Mutations in a minibinder against ribosomal protein uS8

The surface covered by the binder consists of a loop rich in nonpolar side chains and the helical segments beside it. It belongs to small ribosomal subunit protein uS8 from the Microgenomates group. Every structure and every effect on binding described here is computed, and none is measured.

Target sequence: MPACYPVSEKPVFNMINSLSCDLFIRIKNASRSGKKIISAPFSSNSQNILTILRSHGFIKDFSVTTDKRSFTITSPQIHSVDIMSKPGRRLYSKHSSLPWGKTPKSLIIVSTSSGLLSQKEAAVKKLGGELIAEIY

Starting binder, 70 residues: GPRPGESEEERREREREALEDYERDVTQVTDFFLAKLADPDAPSSPQQLLDFYMRSMRILLRFYLEAIAP

On the target, the loop contributes Leu98, Pro99, Trp100, Gly101, Pro104 and Lys105. His95, Ser96 and Ser97 lie in a helical segment just before it, and Gln119, Lys120, Ala123 and Val124 in another helix. The binder meets this surface with two helices and the loop that joins them. Each round tests a binder mutation against the baseline, the best design up to that point, which is initially the starting binder.

Round 1. The Pro43Arg variant is expected to be a weaker binder than the baseline. Pro43, in the binder's loop, only grazes target Ser96, and arginine makes similarly marginal contact with Ser96 and Ser97. These contacts do not explain the decline, although proline restricts the backbone and may help to hold the loop in shape.

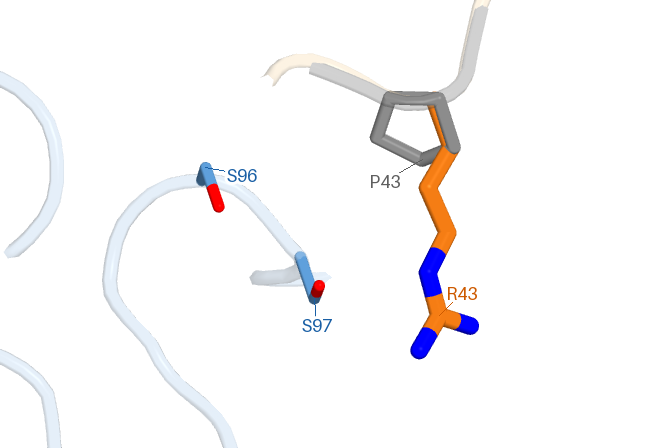
Pro43Arg beside target Ser96 and Ser97, with the old side chain in gray, the new one in orange and target residues in blue. The close-ups each come from a single predicted structure, whose polar contacts are dashed; the description keeps to bonds found in a majority of the models.

Round 2. Val29Asp is expected to make the binder much weaker. In the baseline, Val29 of helix 1 rests against target Pro104, whereas the variant cannot be placed reliably on the target. A likely cause is the cost of taking a carboxylate out of water to face a proline ring, which offers it no hydrogen bond donor.

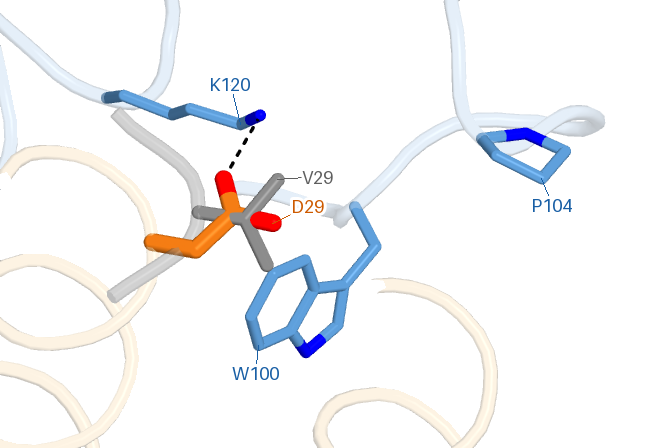
Val29Asp with target Trp100, Pro104 and Lys120.

Round 3. With Phe52Arg, a much weaker binder is expected. Phe52 of helix 2 lies against target Trp100, as do binder Phe32, Phe33 and Leu49. The arginine variant yields no dependable model of the complex, so its contacts are unknown. In this sequence, the aromatic contact with the tryptophan appears hard to spare.

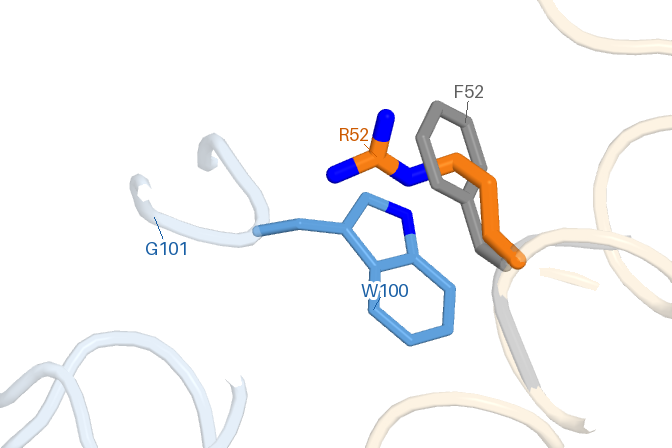
Phe52Arg laid onto the earlier design's pose, near target Trp100 and Gly101.

Round 4. Phe52Val is also expected to give a much weaker binder. Valine keeps the position nonpolar, yet the binding arrangement becomes uncertain. Its short, branched side chain probably cannot cover target Trp100 as the phenyl ring does, which suggests that reach and shape matter here.

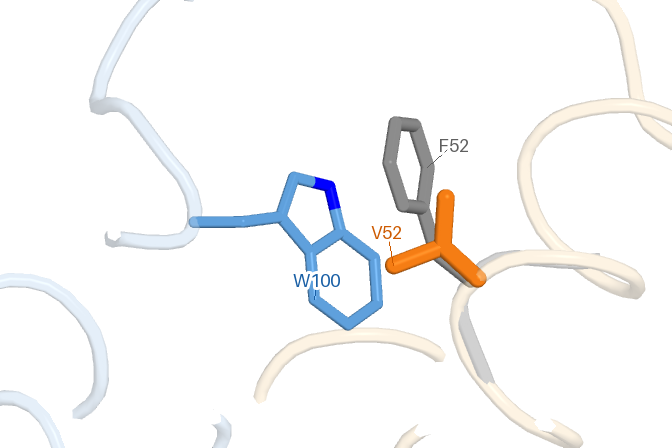
Phe52Val laid onto the earlier design's pose, beside target Trp100.

Round 5. The design carrying Val29Glu is expected to be a far weaker binder. Glutamate is longer and more flexible than aspartate, but it too leaves the complex without a reliable structure. Both acids replace the nonpolar contact between valine and target Pro104, so their shared charge is a plausible cause.

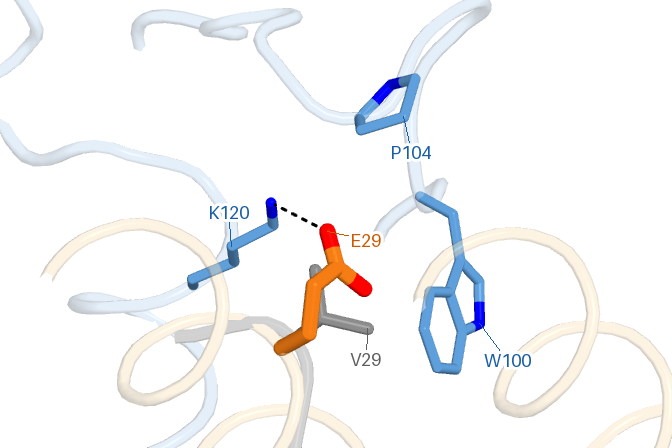
Val29Glu with target Trp100, Pro104 and Lys120.

Round 6. For Ser56Leu, the expectation is a much weaker binder. Ser56 of helix 2 sits against target Pro104, alongside binder Val29, Ile59 and Leu60. Leucine might seem a natural partner for proline, but no trustworthy binding geometry emerges. A bulky hydrocarbon side chain may crowd the spot where the target loop settles.

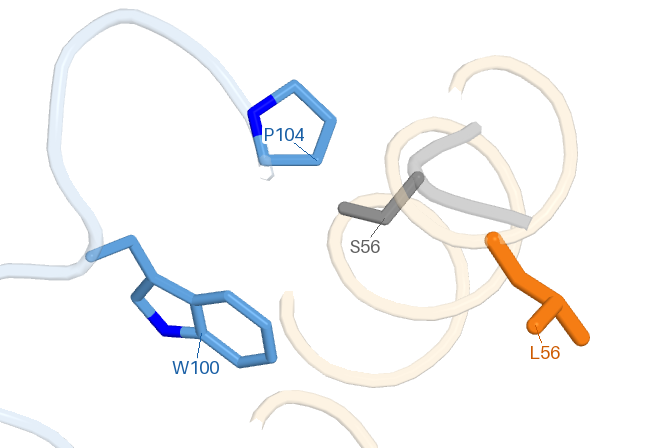
Ser56Leu laid onto the earlier design's pose, near target Trp100 and Pro104.

Round 7. Phe32Tyr is expected to yield a much weaker binder. Phe32 of helix 1 bridges two parts of the target, touching Pro99 and Trp100 in the loop and Gln119, Lys120 and Ala123 in the helix. Tyrosine adds only a hydroxyl, yet the binder's placement becomes unreliable. The ring is probably enclosed too closely to leave that group either room or a hydrogen bond partner.

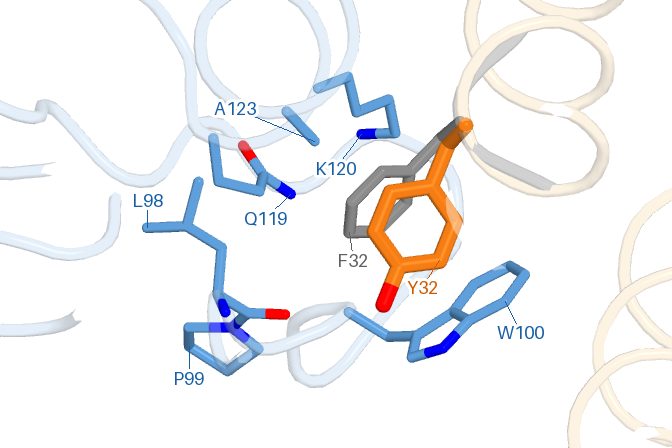
Phe32Tyr laid onto the earlier design's pose, among target Leu98, Pro99, Trp100, Gln119, Lys120 and Ala123.

Round 8. The Asp25His variant is expected to be a stronger binder and becomes the baseline. Asp25 of helix 1 forms a salt bridge with target Lys105, whereas histidine lies against that lysine. Binder Asp21 now supplies the salt bridge, and the positive charge of binder Arg24 is no longer close to Lys105. The gain may come from this whole rearrangement, in which the lysine keeps an acidic partner, acquires a ring to rest on and loses a repulsive neighbor.

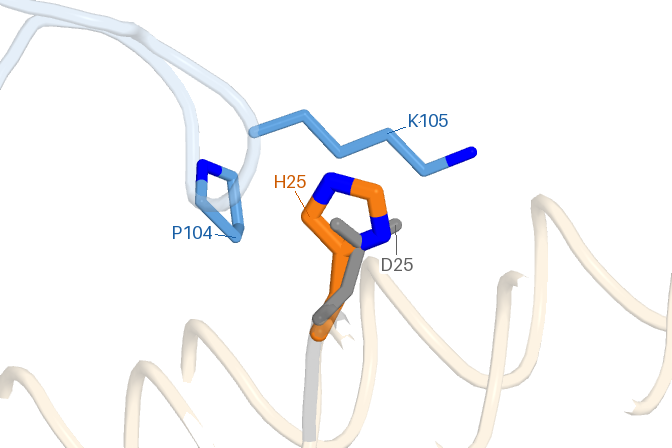
Asp25His with target Pro104 and Lys105.

Round 9. Against the new baseline, Ser56Val is expected to be a much weaker binder. The serine's contact with target Pro104 gives way to a complex that cannot be modelled with confidence. Valine is smaller than leucine, but it branches next to the backbone, which may crowd the proline and is also unfavorable in a helix.

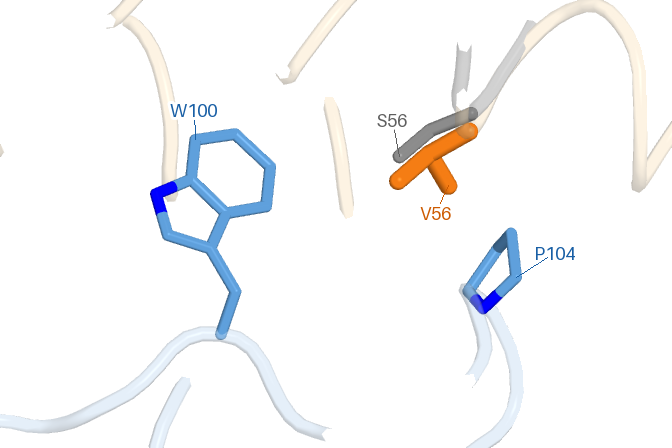
Ser56Val laid onto the earlier design's pose, near target Trp100 and Pro104.

Round 10. A weaker binder is expected from Ala35Ile. Ala35 of helix 1 touches target Val124, and isoleucine retains that contact while also reaching Ala123. The added contact brings no benefit, perhaps because the binder and target helices approach closely enough that a methyl group already fills the gap.

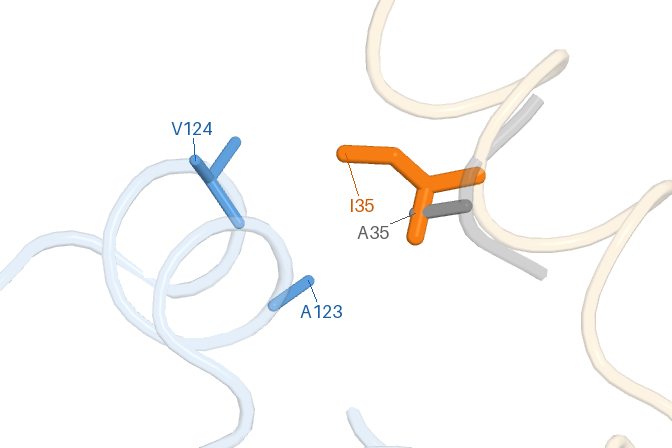
Ala35Ile against target Ala123 and Val124.

Round 11. Ala35Phe is expected to produce a far weaker binder. Where alanine meets only target Val124, the phenyl ring extends to Ala123 and Lys126 as well. The penalty thus grows with size from isoleucine to phenylalanine, consistent with larger side chains disturbing the fit of helix 1.

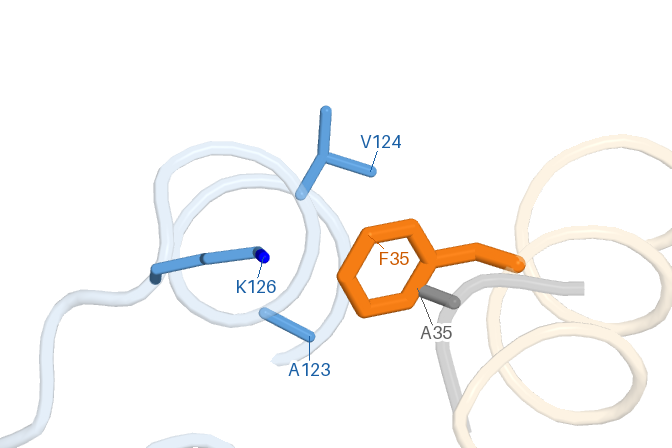
Ala35Phe against target Ala123, Val124 and Lys126.

Round 12. The Lys36Arg variant is expected to be about as strong a binder as the baseline, which is kept. Lys36 of helix 1 donates hydrogen bonds to the target backbone at Ser96 and Leu98. Arginine preserves them and also leans on Ser96. Either long, positively charged donor appears able to serve these backbone carbonyls.

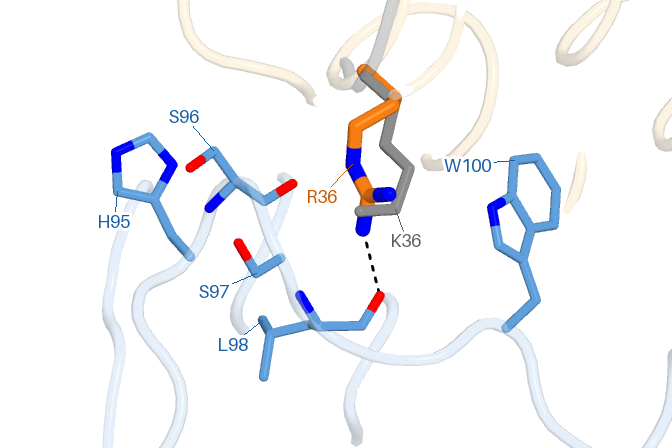
Lys36Arg with target His95, Ser96, Ser97, Leu98 and Trp100.

Round 13. With Ile59Arg, the design is expected to be a much weaker binder. Ile59 of helix 2 forms part of the nonpolar surface around target Pro104, and the variant has no well-defined position on the target. Arginine probably fits the proline poorly, and it also brings positive charge toward a loop that already carries lysines.

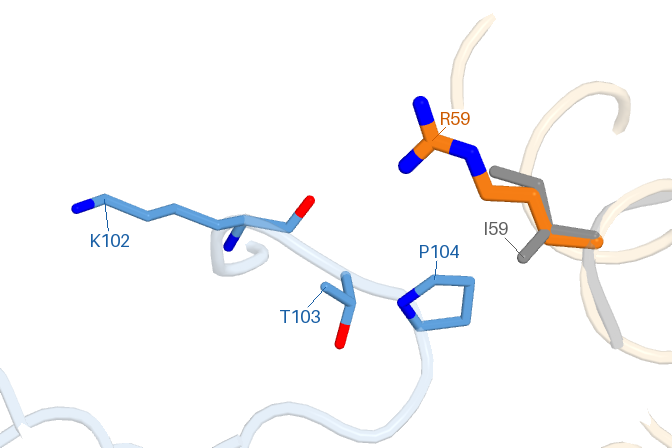
Ile59Arg laid onto the earlier design's pose, near target Lys102, Thr103 and Pro104.

Round 14. Asp41Gly is expected to leave the binder neither stronger nor weaker to any notable degree, and it is not carried forward. This position in the binder's loop only brushes target Ser96, both before and after the mutation. The aspartate side chain therefore seems to contribute little to the interface.

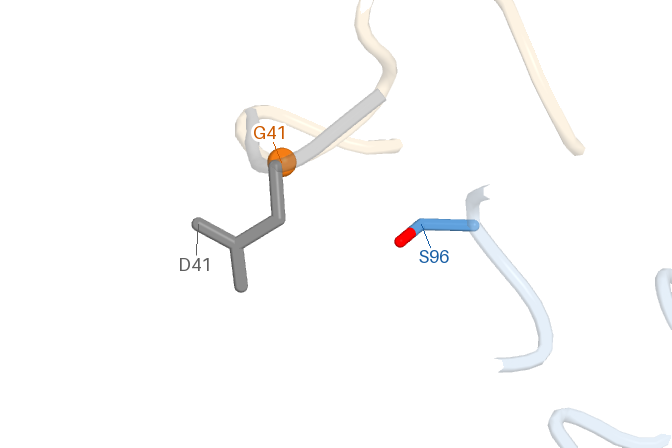
Asp41Gly beside target Ser96.

Round 15. Ser56Ile is expected to result in a much weaker binder. As with leucine and valine, replacing the serine next to target Pro104 leaves the docking uncertain. Together, these variants suggest that the position does not accept branched hydrocarbon side chains, despite its nonpolar neighbors.

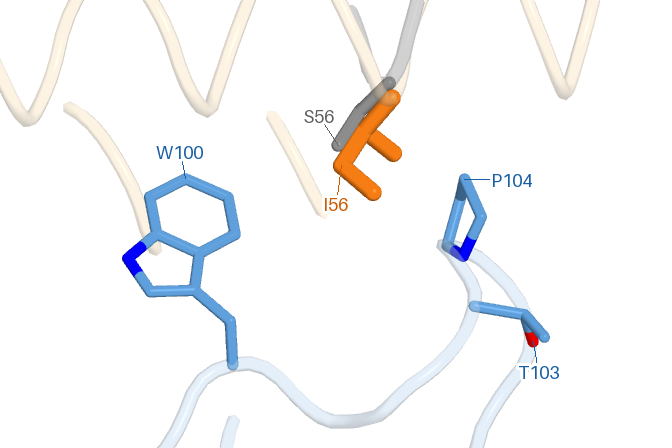
Ser56Ile laid onto the earlier design's pose, near target Trp100, Thr103 and Pro104.

Round 16. Phe52Arg, now made in the design containing His25, is expected to give a stronger binder and becomes the baseline. Like phenylalanine, arginine lies against target Trp100, and it adds a hydrogen bond to the backbone of Gly101, while binder Leu49 loses contact with Trp100. Its long chain and flat guanidinium group suit both an aromatic ring and a backbone carbonyl. The variant differs from that of round 3 only by Asp25His, so the predicted benefit depends on that background. Better anchoring at target Lys105 may permit the exchange, but the contacts do not establish this.

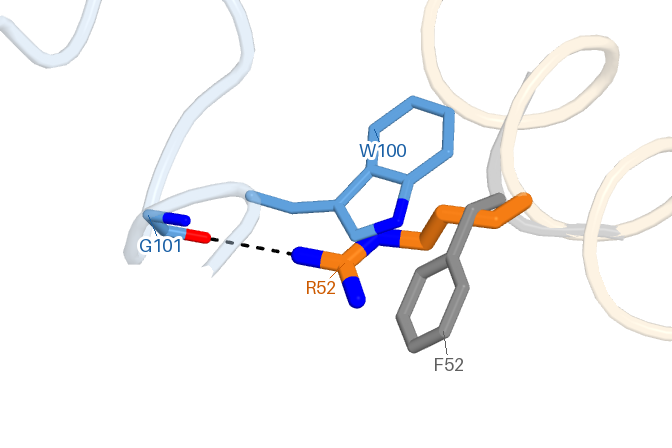
Phe52Arg with target Trp100 and Gly101.

Round 17. For Ser56Asp, a binder of roughly unchanged strength is expected, and serine is retained. Aspartate keeps the contact with target Pro104. Since it is larger than serine, size alone is unlikely to explain the earlier results at this position. A compact polar group may be able to turn toward water or the nearby binder Arg52, although the hydrocarbon side chains were never tested alongside that arginine.

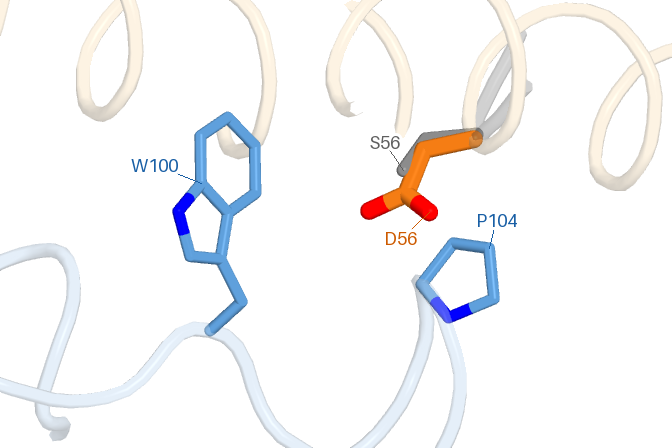
Ser56Asp with target Trp100 and Pro104.

Round 18. The His25Asn variant is expected to be a far weaker binder, and histidine stays. His25 rests against target Lys105, whereas the asparagine variant gives no reliable bound structure. Asparagine has neither the ring of histidine nor the charge of the original aspartate, so it may lack a good way to hold the lysine.

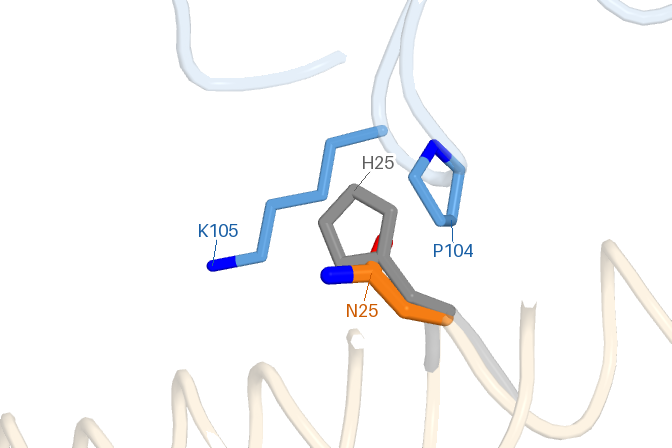
His25Asn laid onto the earlier design's pose, near target Pro104 and Lys105.

The best design overall is Asp25His/Phe52Arg, which has a confidently modelled interface and is expected to be a much stronger binder than the starting design.

Final binder: GPRPGESEEERREREREALEDYERHVTQVTDFFLAKLADPDAPSSPQQLLDRYMRSMRILLRFYLEAIAP

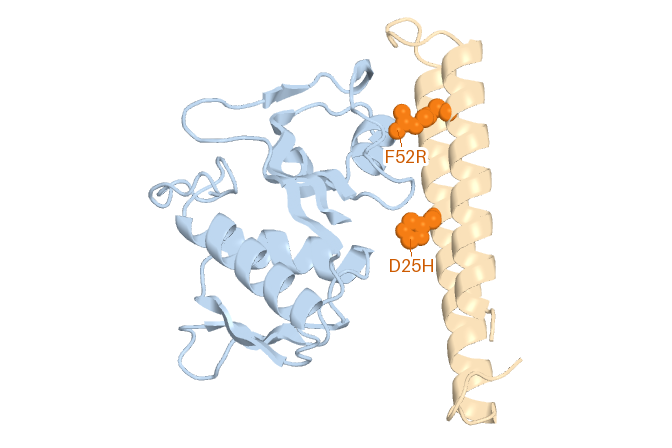
The final complex, with the target in pale blue, the binder in pale orange and the side chains that differ from the start as orange spheres.

Against this target, the predictions favor a close nonpolar fit around the loop's Trp100 and Pro104. Binder Phe32 spans the target's loop and helix and is best left as phenylalanine, since even an added hydroxyl is disfavored. Val29 and Ile59 face Pro104, where the predictions favor their nonpolar side chains over acids at 29 or arginine at 59. Binder Phe33 on Trp100, Leu60 on Pro104 and Lys105, and Phe63 on Lys105 complete this surface, although none was varied.

Around that core, the predictions favor specific partners for the target's lysine and backbone. Target Lys105 is best served by histidine at binder position 25, with a salt bridge from Asp21. Lysine or arginine at position 36 donates hydrogen bonds to the backbone of Ser96 and Leu98, and the untested binder Asp39 forms one with target His95. Arginine at position 52 covers Trp100 and reaches the Gly101 backbone, but is favored only with His25 present. In the binder's loop, position 41 tolerates glycine, while proline is preferred to arginine at 43.

The predictions argue against valine at position 52, asparagine at 25 and added hydrophobic bulk at the close approaches. Position 35, opposite target Val124, is best kept as small as alanine, and position 56, opposite Pro104, as a compact polar residue such as serine or aspartate.